# Fitting a nanobody to the helical face of a DUF2203 protein

The target, a DUF2203 domain-containing protein from Chloroflexota, asks a binder to handle two kinds of chemistry at once. Its helices expose leucine, isoleucine, methionine and valine side chains, which can be buried against a nonpolar partner. Among them stand arginines and glutamines, which need either water or hydrogen-bond partners. A binder has to cover the first group without stranding the second.

The target sequence, which may be one domain of the full protein: MTRFYGIDEANEALPDVERILLDLRDQRAELIRLRDAVLAASRGSGSNGSAEQDAPPGDPDAEAPTTGDPDARNPEAAAARRLMRLRMQGLIDQMQAGVTRLVERDVTLREIEAGLIDFPALASGRQIWLCWRLGESDIEWWHELDEGFAGRRRLTDLT

The starting design, a 124-residue nanobody: QVQLVESGGGLVQPGGSLRLSCAASGFPIIAYAMGWFRQDPGKEREFVAALDTWLSDTAYADSVKGRFTISRDNAKNTLYLQMNNPKPEDTAVYYCARWRALLGLLRPDDYAYWGQGTQVTVSS

Co-folded model of the target and the binder:
Amino acid sequence: MTRFYGIDEANEALPDVERILLDLRDQRAELIRLRDAVLAASRGSGSNGSAEQDAPPGDPDAEAPTTGDPDARNPEAAAARRLMRLRMQGLIDQMQAGVTRLVERDVTLREIEAGLIDFPALASGRQIWLCWRLGESDIEWWHELDEGFAGRRRLTDLT
Amino acid sequence: QVQLVESGGGLVQPGGSLRLSCAASGFPIIAYAMGWFRQDPGKEREFVAALDTWLSDTAYADSVKGRFTISRDNAKNTLYLQMNNPKPEDTAVYYCARWRALLGLLRPDDYAYWGQGTQVTVSS
């Protein structure tokens, strides 16, 4: 059952929703940094070059990397990559928890990086979306169910 | 309860187009990586495409790159596969799947929940 928000109710929810959205954005940024670090560690070890999908590298240095498990060849680098992947999974779990908190409030998350959300509301005998994005103040925008951010209009047009 | 329901399959001519849909219920798809797989009778499921919400990344099997596009609509909680310029080799049952944590994205075992499948037949 979807709860519907009045404008005052949506504005009262914004501080908590904003905190969730800021956390999601920060967690995503850290996830990107960890992915880049994993990729750089693989490239720096030379083992990732041998892990090209279809074609093992020609002969890059790489008689060693063509015959066995690349992790066995450089176990310290492999351990570091495993630790980074575990940290990445922990961030994903935290982000999933944050999205769950939005869902429990009947808030629809549209985009993580921009922090774009919609609150379900009723107007003129129909359901609409109250639209809000990180960096905006109170709720000022709405759009129809079949429109998106680009089609949003000011609340003063909703009388 | 988690459900994935594929639709949009059918007969298509080579060079045409078809869009598959996967309606999800019981969880918000924005919180998970989602994927499409396909299967010929008697063979294992083959990776087609995946969409990773957190990194905004897509991955495609080499055989479909440039022809198929994975996408989603979070408000409708629906995943899509746009199949452009299909070939007879793309004939298969197509399955939608939700990612299992701590695993890669390319193998069937990386996914925990599956739909029932939708048949795509590309005429020769």
């Amino acid at each position: 059952m979807t709860r519907f928000y009045g404008i005052d109710e949506a504005n009262e929810a914004l501080p908590d929703v904003e905190r969730i959205l800021l956390d999601l954005r920060d967690q995503r940024a850290e996830l990107i940094r960890l992915r880049d670090a994993v990729l750089a560690a693989s490239r720096g070890s030379g083992s990732n070059g041998s892990a090209e999908q279809d074609a093992p590298p020609g002969d890059p240095d790489a008689e060693a990397p063509t015959t066995g498990d690349p992790d066995a060849r450089n176990p310290e680098a492999a351990a570091a990559r495993r630790l980074m992947r575990l940290r990445m999974q922990g961030l994903i779990d935290q982000m999933q928890a944050g999205v769950t908190r939005l869902v429990e409030r009947d808030v629809t998350l549209r985009e993580i990086e921009a922090g774009l959300i919609d609150f379900p509301a009723l107007a003129s005998g129909r359901q609409i979306w109250l639209c809000w994005r990180l960096g905006e103040s109170d709720i000022e925008w709405w759009h129809e169910l079949d429109e998106g951010f680009a089609g949003r209009r000011r609340l003063t047009d909703l009388t | 309860q988690v459900q994935l329901v594929e639709s949009g399959g059918g007969l298509v001519q080579p060079g045409g187009s078809l869009r598959l849909s996967c309606a999800a219920s019981g969880f918000p798809i924005i919180a998970y990586a989602m994927g499409w797989f396909r299967q010929d009778p008697g063979k294992e499921r083959e990776f087609v495409a995946a969409l990773d919400t957190w990194l905004s990344d897509t991955a495609y099997a080499d055989s479909v790159k440039g022809r198929f596009t994975i996408s989603r609509d979070n408000a409708k909680n629906t995943l899509y596969l746009q199949m452009n310029n299909p070939k007879p080799e793309d004939t298969a049952v197509y399955y939608c799947a939700r990612w299992r944590a701590l695993l890669g994205l390319l193998r069937p075992d990386d996914y925990a929940y599956w739909g029932q499948g939708t048949q795509v037949t590309v005429s020769s």

Residues are numbered sequentially along each chain, with no antibody numbering scheme. Nothing here is measured in a lab: the structures are predictions, and each effect is judged from the modelled interface. Every trial applies one or two swaps to the current lead, which at first is the starting design.

## CDR1 and CDR2 against the helices

Trial 1 makes A31L/Y32K in CDR1, and the pair is predicted to weaken binding. In the current lead, binder A31 lies against target V99 and hydrogen-bonds through its backbone to target Q96, which binder Y32 also touches. The variant has no reliable placement, so its contacts cannot be read. Leucine may crowd a close approach, or lysine may be a poor substitute for the flat ring, but this trial cannot separate the two.

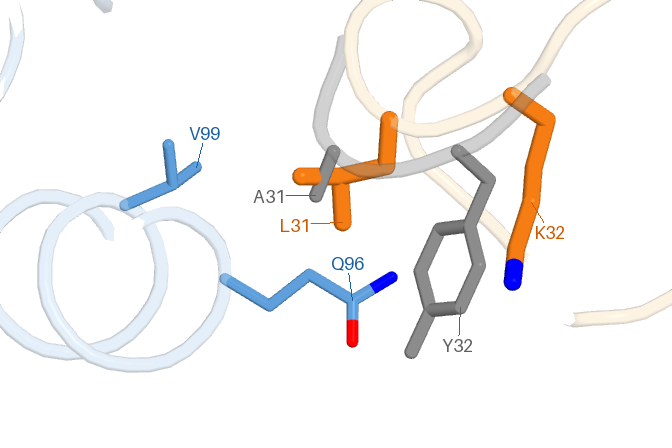
A31L/Y32K near target Q96 and V99, with old side chains in gray, new ones in orange and target residues in blue. Each close-up shows one of several predicted models, with close polar atoms joined by dashes; the discussion ignores those that don't recur across predictions.

Trial 2 tries P28K, also in CDR1, and this is expected to hurt. Binder P28 rests on target V99 and V103, and with lysine the model cannot settle on a complex. Proline offers a compact nonpolar ring and restrains the backbone, so a flexible, charged side chain plausibly gives up both a good match to the valines and some of the loop's shape.

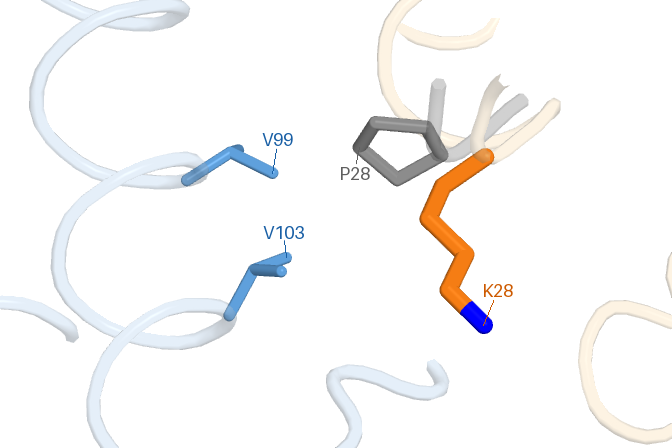
P28K beside target V99 and V103.

In trial 3, Y32W is predicted to be tolerated. The binder's tryptophan leans on target Q96 just as the tyrosine does. Either ring apparently serves, and the larger one finds no additional partner. The current lead keeps Y32.

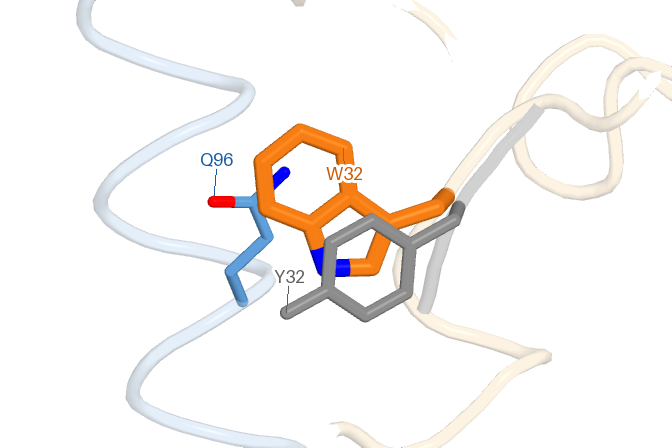
Y32W next to target Q96.

Trial 4 combines L55E in CDR2 with L102S in CDR3, and the modelled interaction gets weaker. Binder L55 normally nestles against target L31, I32 and R35, while binder L102 touches target Q89. With both leucines made polar, no dependable pose emerges. Glutamate might seem a natural partner for R35, but it would also put a charge against two hydrophobic side chains. That is a plausible cost, though the serine may contribute too.

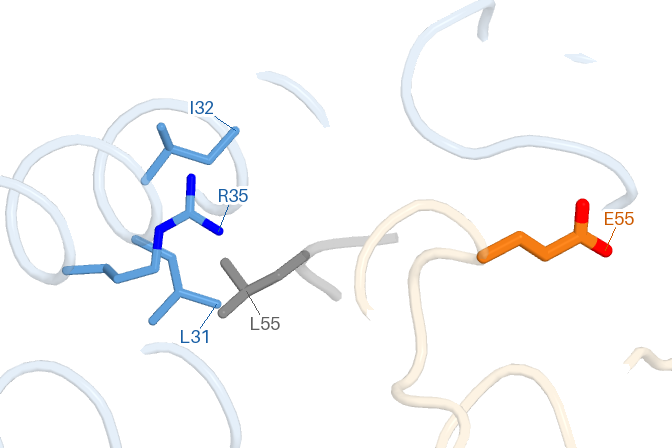
L55E with target L31, I32 and R35, the variant laid onto the earlier design's pose.

## CDR3 and the hydrophobic centre

Trial 5 introduces L106G/D109E in CDR3, which is predicted to be advantageous. Neither binder position holds a steady contact with the target before or after, so the contacts do not explain the gain. Glycine allows more backbone conformations and glutamate reaches farther than aspartate, and either could alter how the loop sits. Both swaps pass into the current lead.

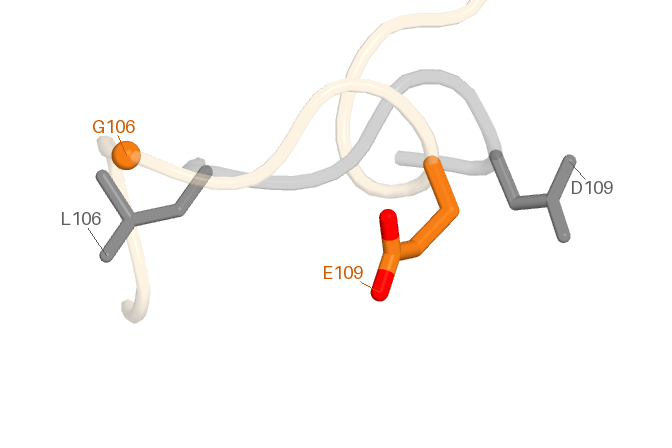
L106G/D109E, with no target residue close enough to be drawn.

Trial 6 pairs I30L in CDR1 with L102V in CDR3, a combination predicted to be damaging. Binder residue 30 still meets target L109 and I112. Binder L102, which in the current lead lies against target M88 and I92, reaches only I92 once shortened to valine. The hydrogen bond from binder framework residue N74 to the backbone of target R110 also disappears. Either loss could matter, and the result shows that exchanges among similar hydrophobic residues are not automatically safe.

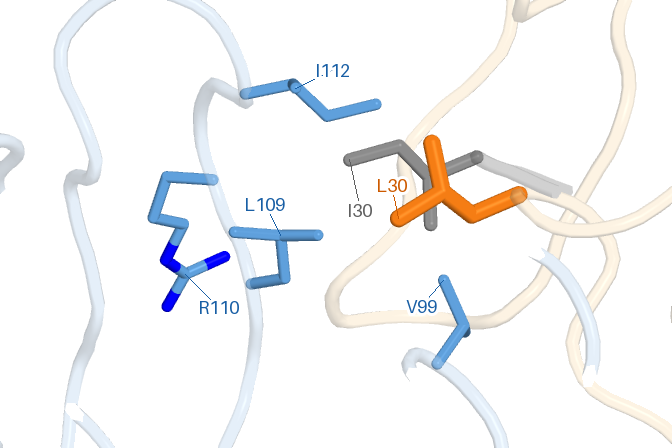
I30L among target V99, L109, R110 and I112.

With W54F/W99L in trial 7, the modelled interaction gets much stronger. Binder W54, in CDR2, sits at the centre of the site, against target L31, I92, M95, Q96, V99 and I112, and its backbone hydrogen-bonds to target R28. Phenylalanine keeps that bond and most of the packing, though in this model it no longer reaches L31 or I92. Binder residue 99, in CDR3, has no lasting target contact here as either tryptophan or leucine.

The smaller ring may seat more comfortably, or leucine may let CDR3 arrange itself better. The credit belongs to the pair, and both swaps are carried forward. Touching more target residues evidently need not mean a better predicted fit.

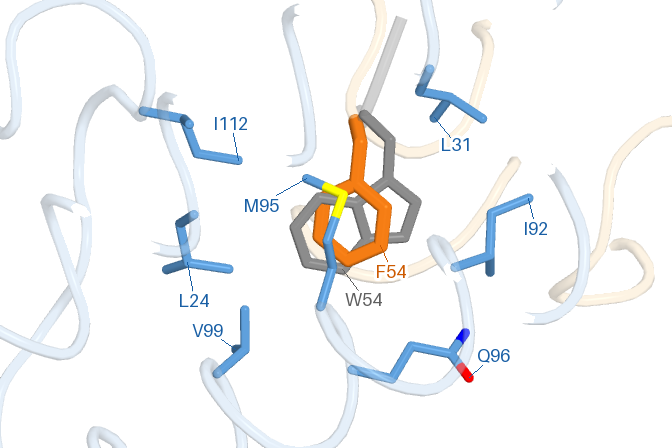
W54F surrounded by target L24, L31, I92, M95, Q96, V99 and I112.

Trial 8 places L105Y in CDR3 and is predicted to strengthen binding. Binder L105 only grazes target D59, and the tyrosine has no steady partner at all. The pose shifts, however, and binder L103 comes to rest on target R35. Any benefit therefore seems indirect, perhaps a change in how the loop is presented. Y105 joins the current lead.

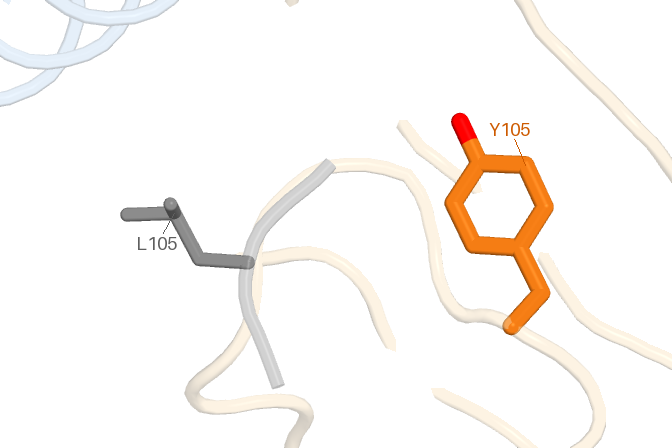
L105Y with the old binder laid onto the new pose and no target residue near enough to draw.

## CDR1 and the tip of CDR3

Trial 9 tests P28K/A101S, which is predicted to weaken binding sharply. This time the binder's lysine can be placed, and it lies on target V99 and V103 as the proline does. Binder S101 brushes target R85, whereas the alanine has no steady contact. The pose shifts, binder L102 picks up target I92, and binder L103 moves from target R35 to R85. Together with trial 2, this suggests that lysine can reach the valines without replacing what proline provides, although the serine may account for part of the drop.

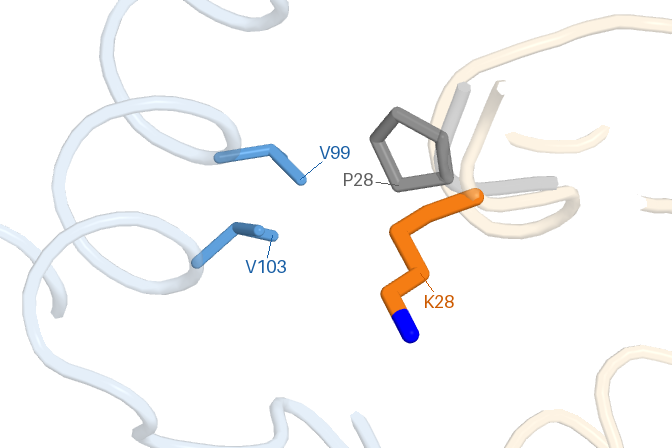
P28K against target V99 and V103.

In trial 10, A31D is expected to hurt badly. Binder A31 has a backbone hydrogen bond to target Q96 and packs against target V99. The aspartate turns up in a different pose altogether, with a backbone bond to target R28, a contact with target I32 and a salt bridge to target R35. The likely reading is that the snug spot beside V99 does not accept a carboxylate, so the binder docks another way. A new salt bridge means little if the original fit is lost in making it.

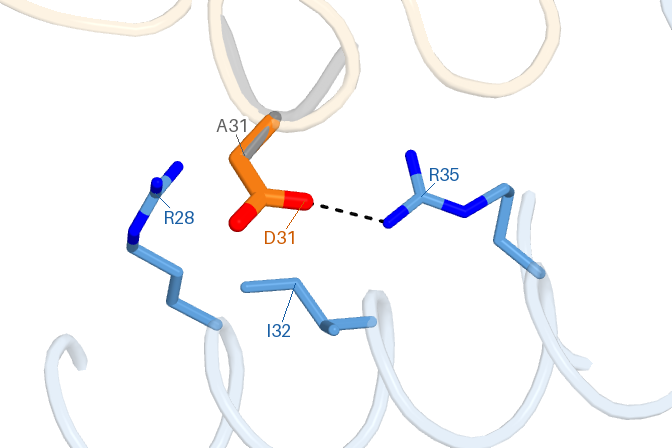
A31D with target R28, I32 and R35, the old binder laid onto the new pose.

Trial 11 joins I29V in CDR1 to A101S in CDR3, and the modelled interaction weakens. Neither binder position steadily touches the target in either form, yet the pose shifts. Binder L102 gains target Q89 and I92, and binder Y105 hydrogen-bonds to the backbone of target P57. Meanwhile, binder S56 loses its hydrogen bond to target R28, and binder L103 leaves target R35. The new contacts apparently do not repay the rearrangement.

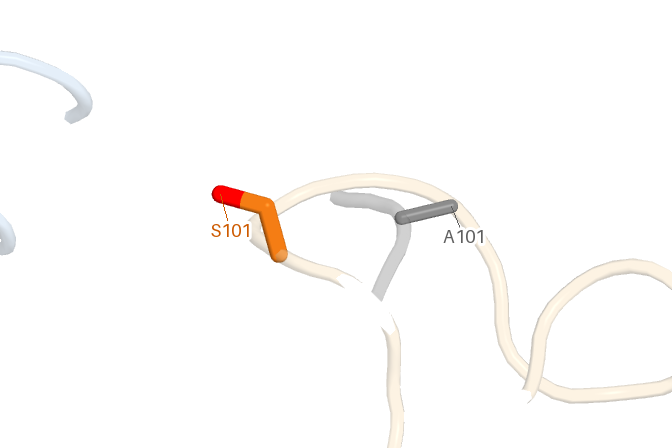
A101S with the old binder laid onto the new pose, too far from the target for any of its residues to be drawn.

Trial 12 removes a CDR3 side chain with L103G, and predicted binding is essentially unchanged. Binder L103 lies on target R35, while the glycine only skims target D59. Elsewhere, binder L102 gains target Q89 and I92, and binder N74 forms a hydrogen bond to the backbone of target L109. The leucine's contact with R35 thus appears dispensable, or at least replaceable. The current lead retains L103.

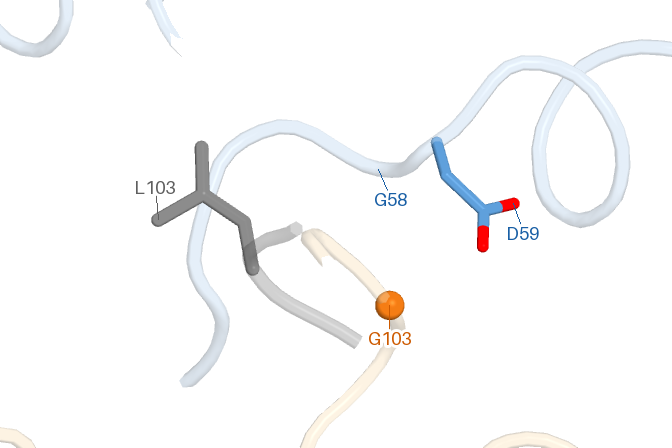
L103G near target G58 and D59, with the old binder laid onto the new pose.

Trial 13 makes I29V/L103G, and the pair is predicted to be damaging. Binder residue 29 still has no steady target contact, residue 103 gives up target R35, and binder L102 gains target Q89. Since L103G alone is tolerated, suspicion falls on the valine, though the contacts show no clear mechanism.

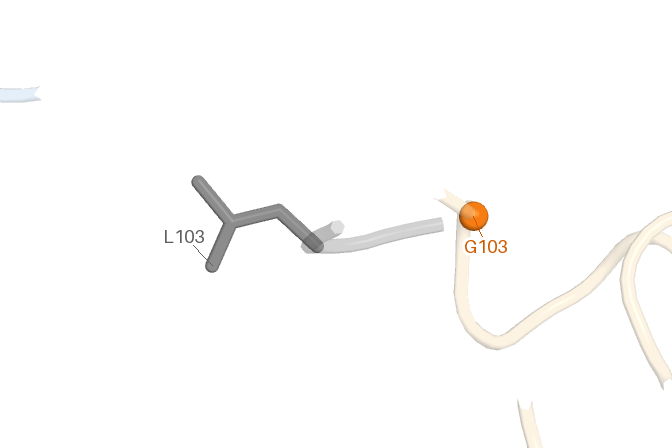
L103G with the old binder laid onto the new pose and no target residue within drawing distance.

## The arginine edge and the loops around it

Trial 14 changes two CDR2 neighbours with F54W/L55V, and the modelled interaction gets far weaker. Tryptophan at binder position 54 keeps the backbone bond to target R28 and much of the packing, trading target I92 for L31. Binder V55 holds only target I32, where leucine also covers L31 and R35. Binder S56 loses its hydrogen bond to R28 as well. The outcome fits a preference for phenylalanine at 54, a need for leucine's reach at 55, or both.

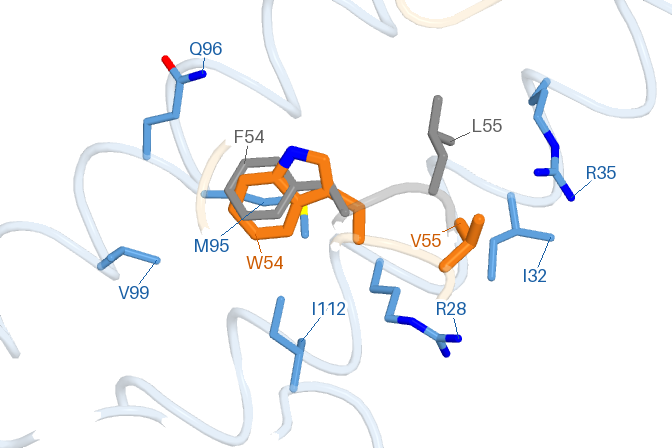
F54W/L55V with target R28, I32, R35, M95, Q96, V99 and I112.

Trial 15 takes A101S alone, and it is predicted to weaken binding. Neither side chain has a stable target partner. Even so, binder S56 loses its bond to target R28, and binder L103 moves from target R35 to R85. The added hydroxyl may nudge CDR3 into a less suitable arrangement, which would fit the poorer predictions for every variant carrying this serine.

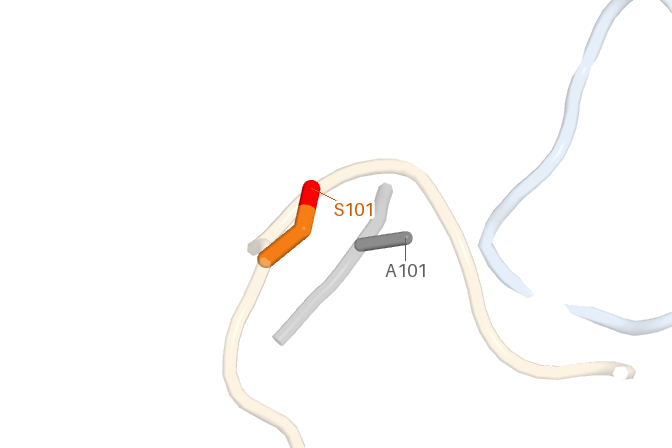
A101S, with no target residue lying close enough to be shown.

In trial 16, I29V by itself is predicted to be severely damaging. Binder residue 29 again stays off the target, but contacts change at a distance. Binder L102 exchanges target M88 for Q89, binder L103 leaves target R35, and binder D57 and Y105 meet target P57 and P56, respectively. Isoleucine may support CDR1 from within, so that removing one methyl group disturbs the binding surface. The drop is larger than in either pair containing I29V, a reminder that predicted effects do not simply add.

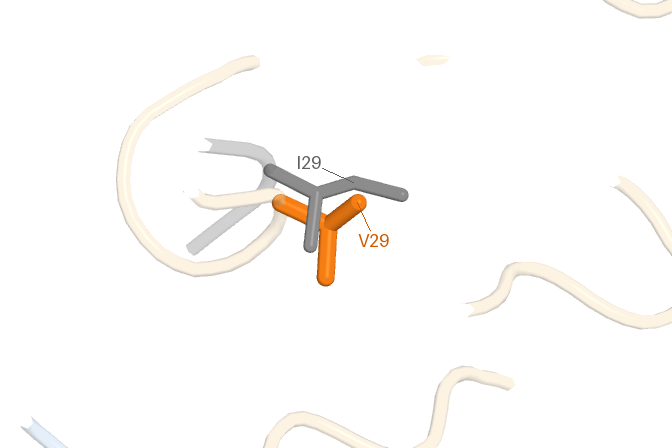
I29V, with no target residue near enough to appear.

Trial 17 combines S56E in CDR2 with G106Y in CDR3, and this is expected to hurt. Binder S56 hydrogen-bonds to target R28, whereas glutamate finds no steady partner despite its complementary charge. Binder G106 barely reaches target P57, and the tyrosine rests on target P56. Binder L102 gains target I92, while binder L103 slides from target R35 to R85. The lost hydrogen bond and the return of bulk at position 106 are both plausible causes.

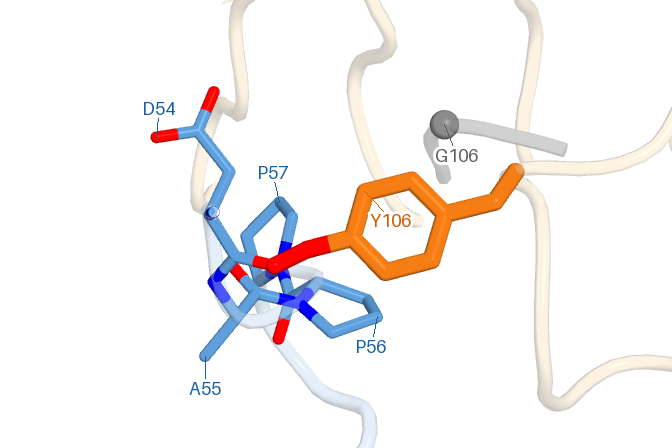
G106Y beside target D54, A55, P56 and P57.

## The assembled interface

The best design overall is the one from trial 8, carrying W54F/W99L/L105Y/L106G/D109E. Its interface is modelled with confidence, and it is predicted to bind much more strongly than the starting design.

Its sequence: QVQLVESGGGLVQPGGSLRLSCAASGFPIIAYAMGWFRQDPGKEREFVAALDTFLSDTAYADSVKGRFTISRDNAKNTLYLQMNNPKPEDTAVYYCARLRALLGYGRPEDYAYWGQGTQVTVSS

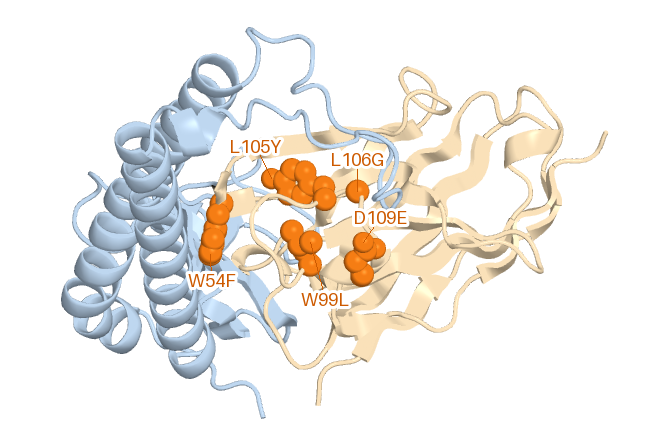
The whole final complex, with the target in pale blue, the binder in pale orange and the side chains that differ from the start as orange spheres.

The predictions favor a nonpolar centre built on CDR2. Binder F54 lies against target I92, M95, Q96, V99 and I112, while binder L55 spans target L31, I32 and R35. Short polar groups serve the arginines: the backbone of binder F54 and binder S56 hydrogen-bond to target R28, and binder D57 forms a salt bridge with target R35.

In CDR1, the predictions favor proline at 28 against target V99 and V103, a small alanine at 31 beside target Q96 and V99, and an aromatic ring at 32, either tyrosine or tryptophan. Binder I30 on target L109, L102 on target M88, F47 on target P57 and N74 on the backbone of target R110 complete the rim, while L103 appears optional. Away from direct contact, I29, A101 and Y105 are preferred, along with the changes at binder positions 99, 106 and 109, which are supported only as parts of pairs.

The predictions argue against charges at binder positions 28 and 31 and, less certainly, against shortening the leucines at 55 and 102 or placing glutamate at 55 or 56 merely because an arginine is nearby. They also discourage treating a residue as free to change just because it does not touch the target.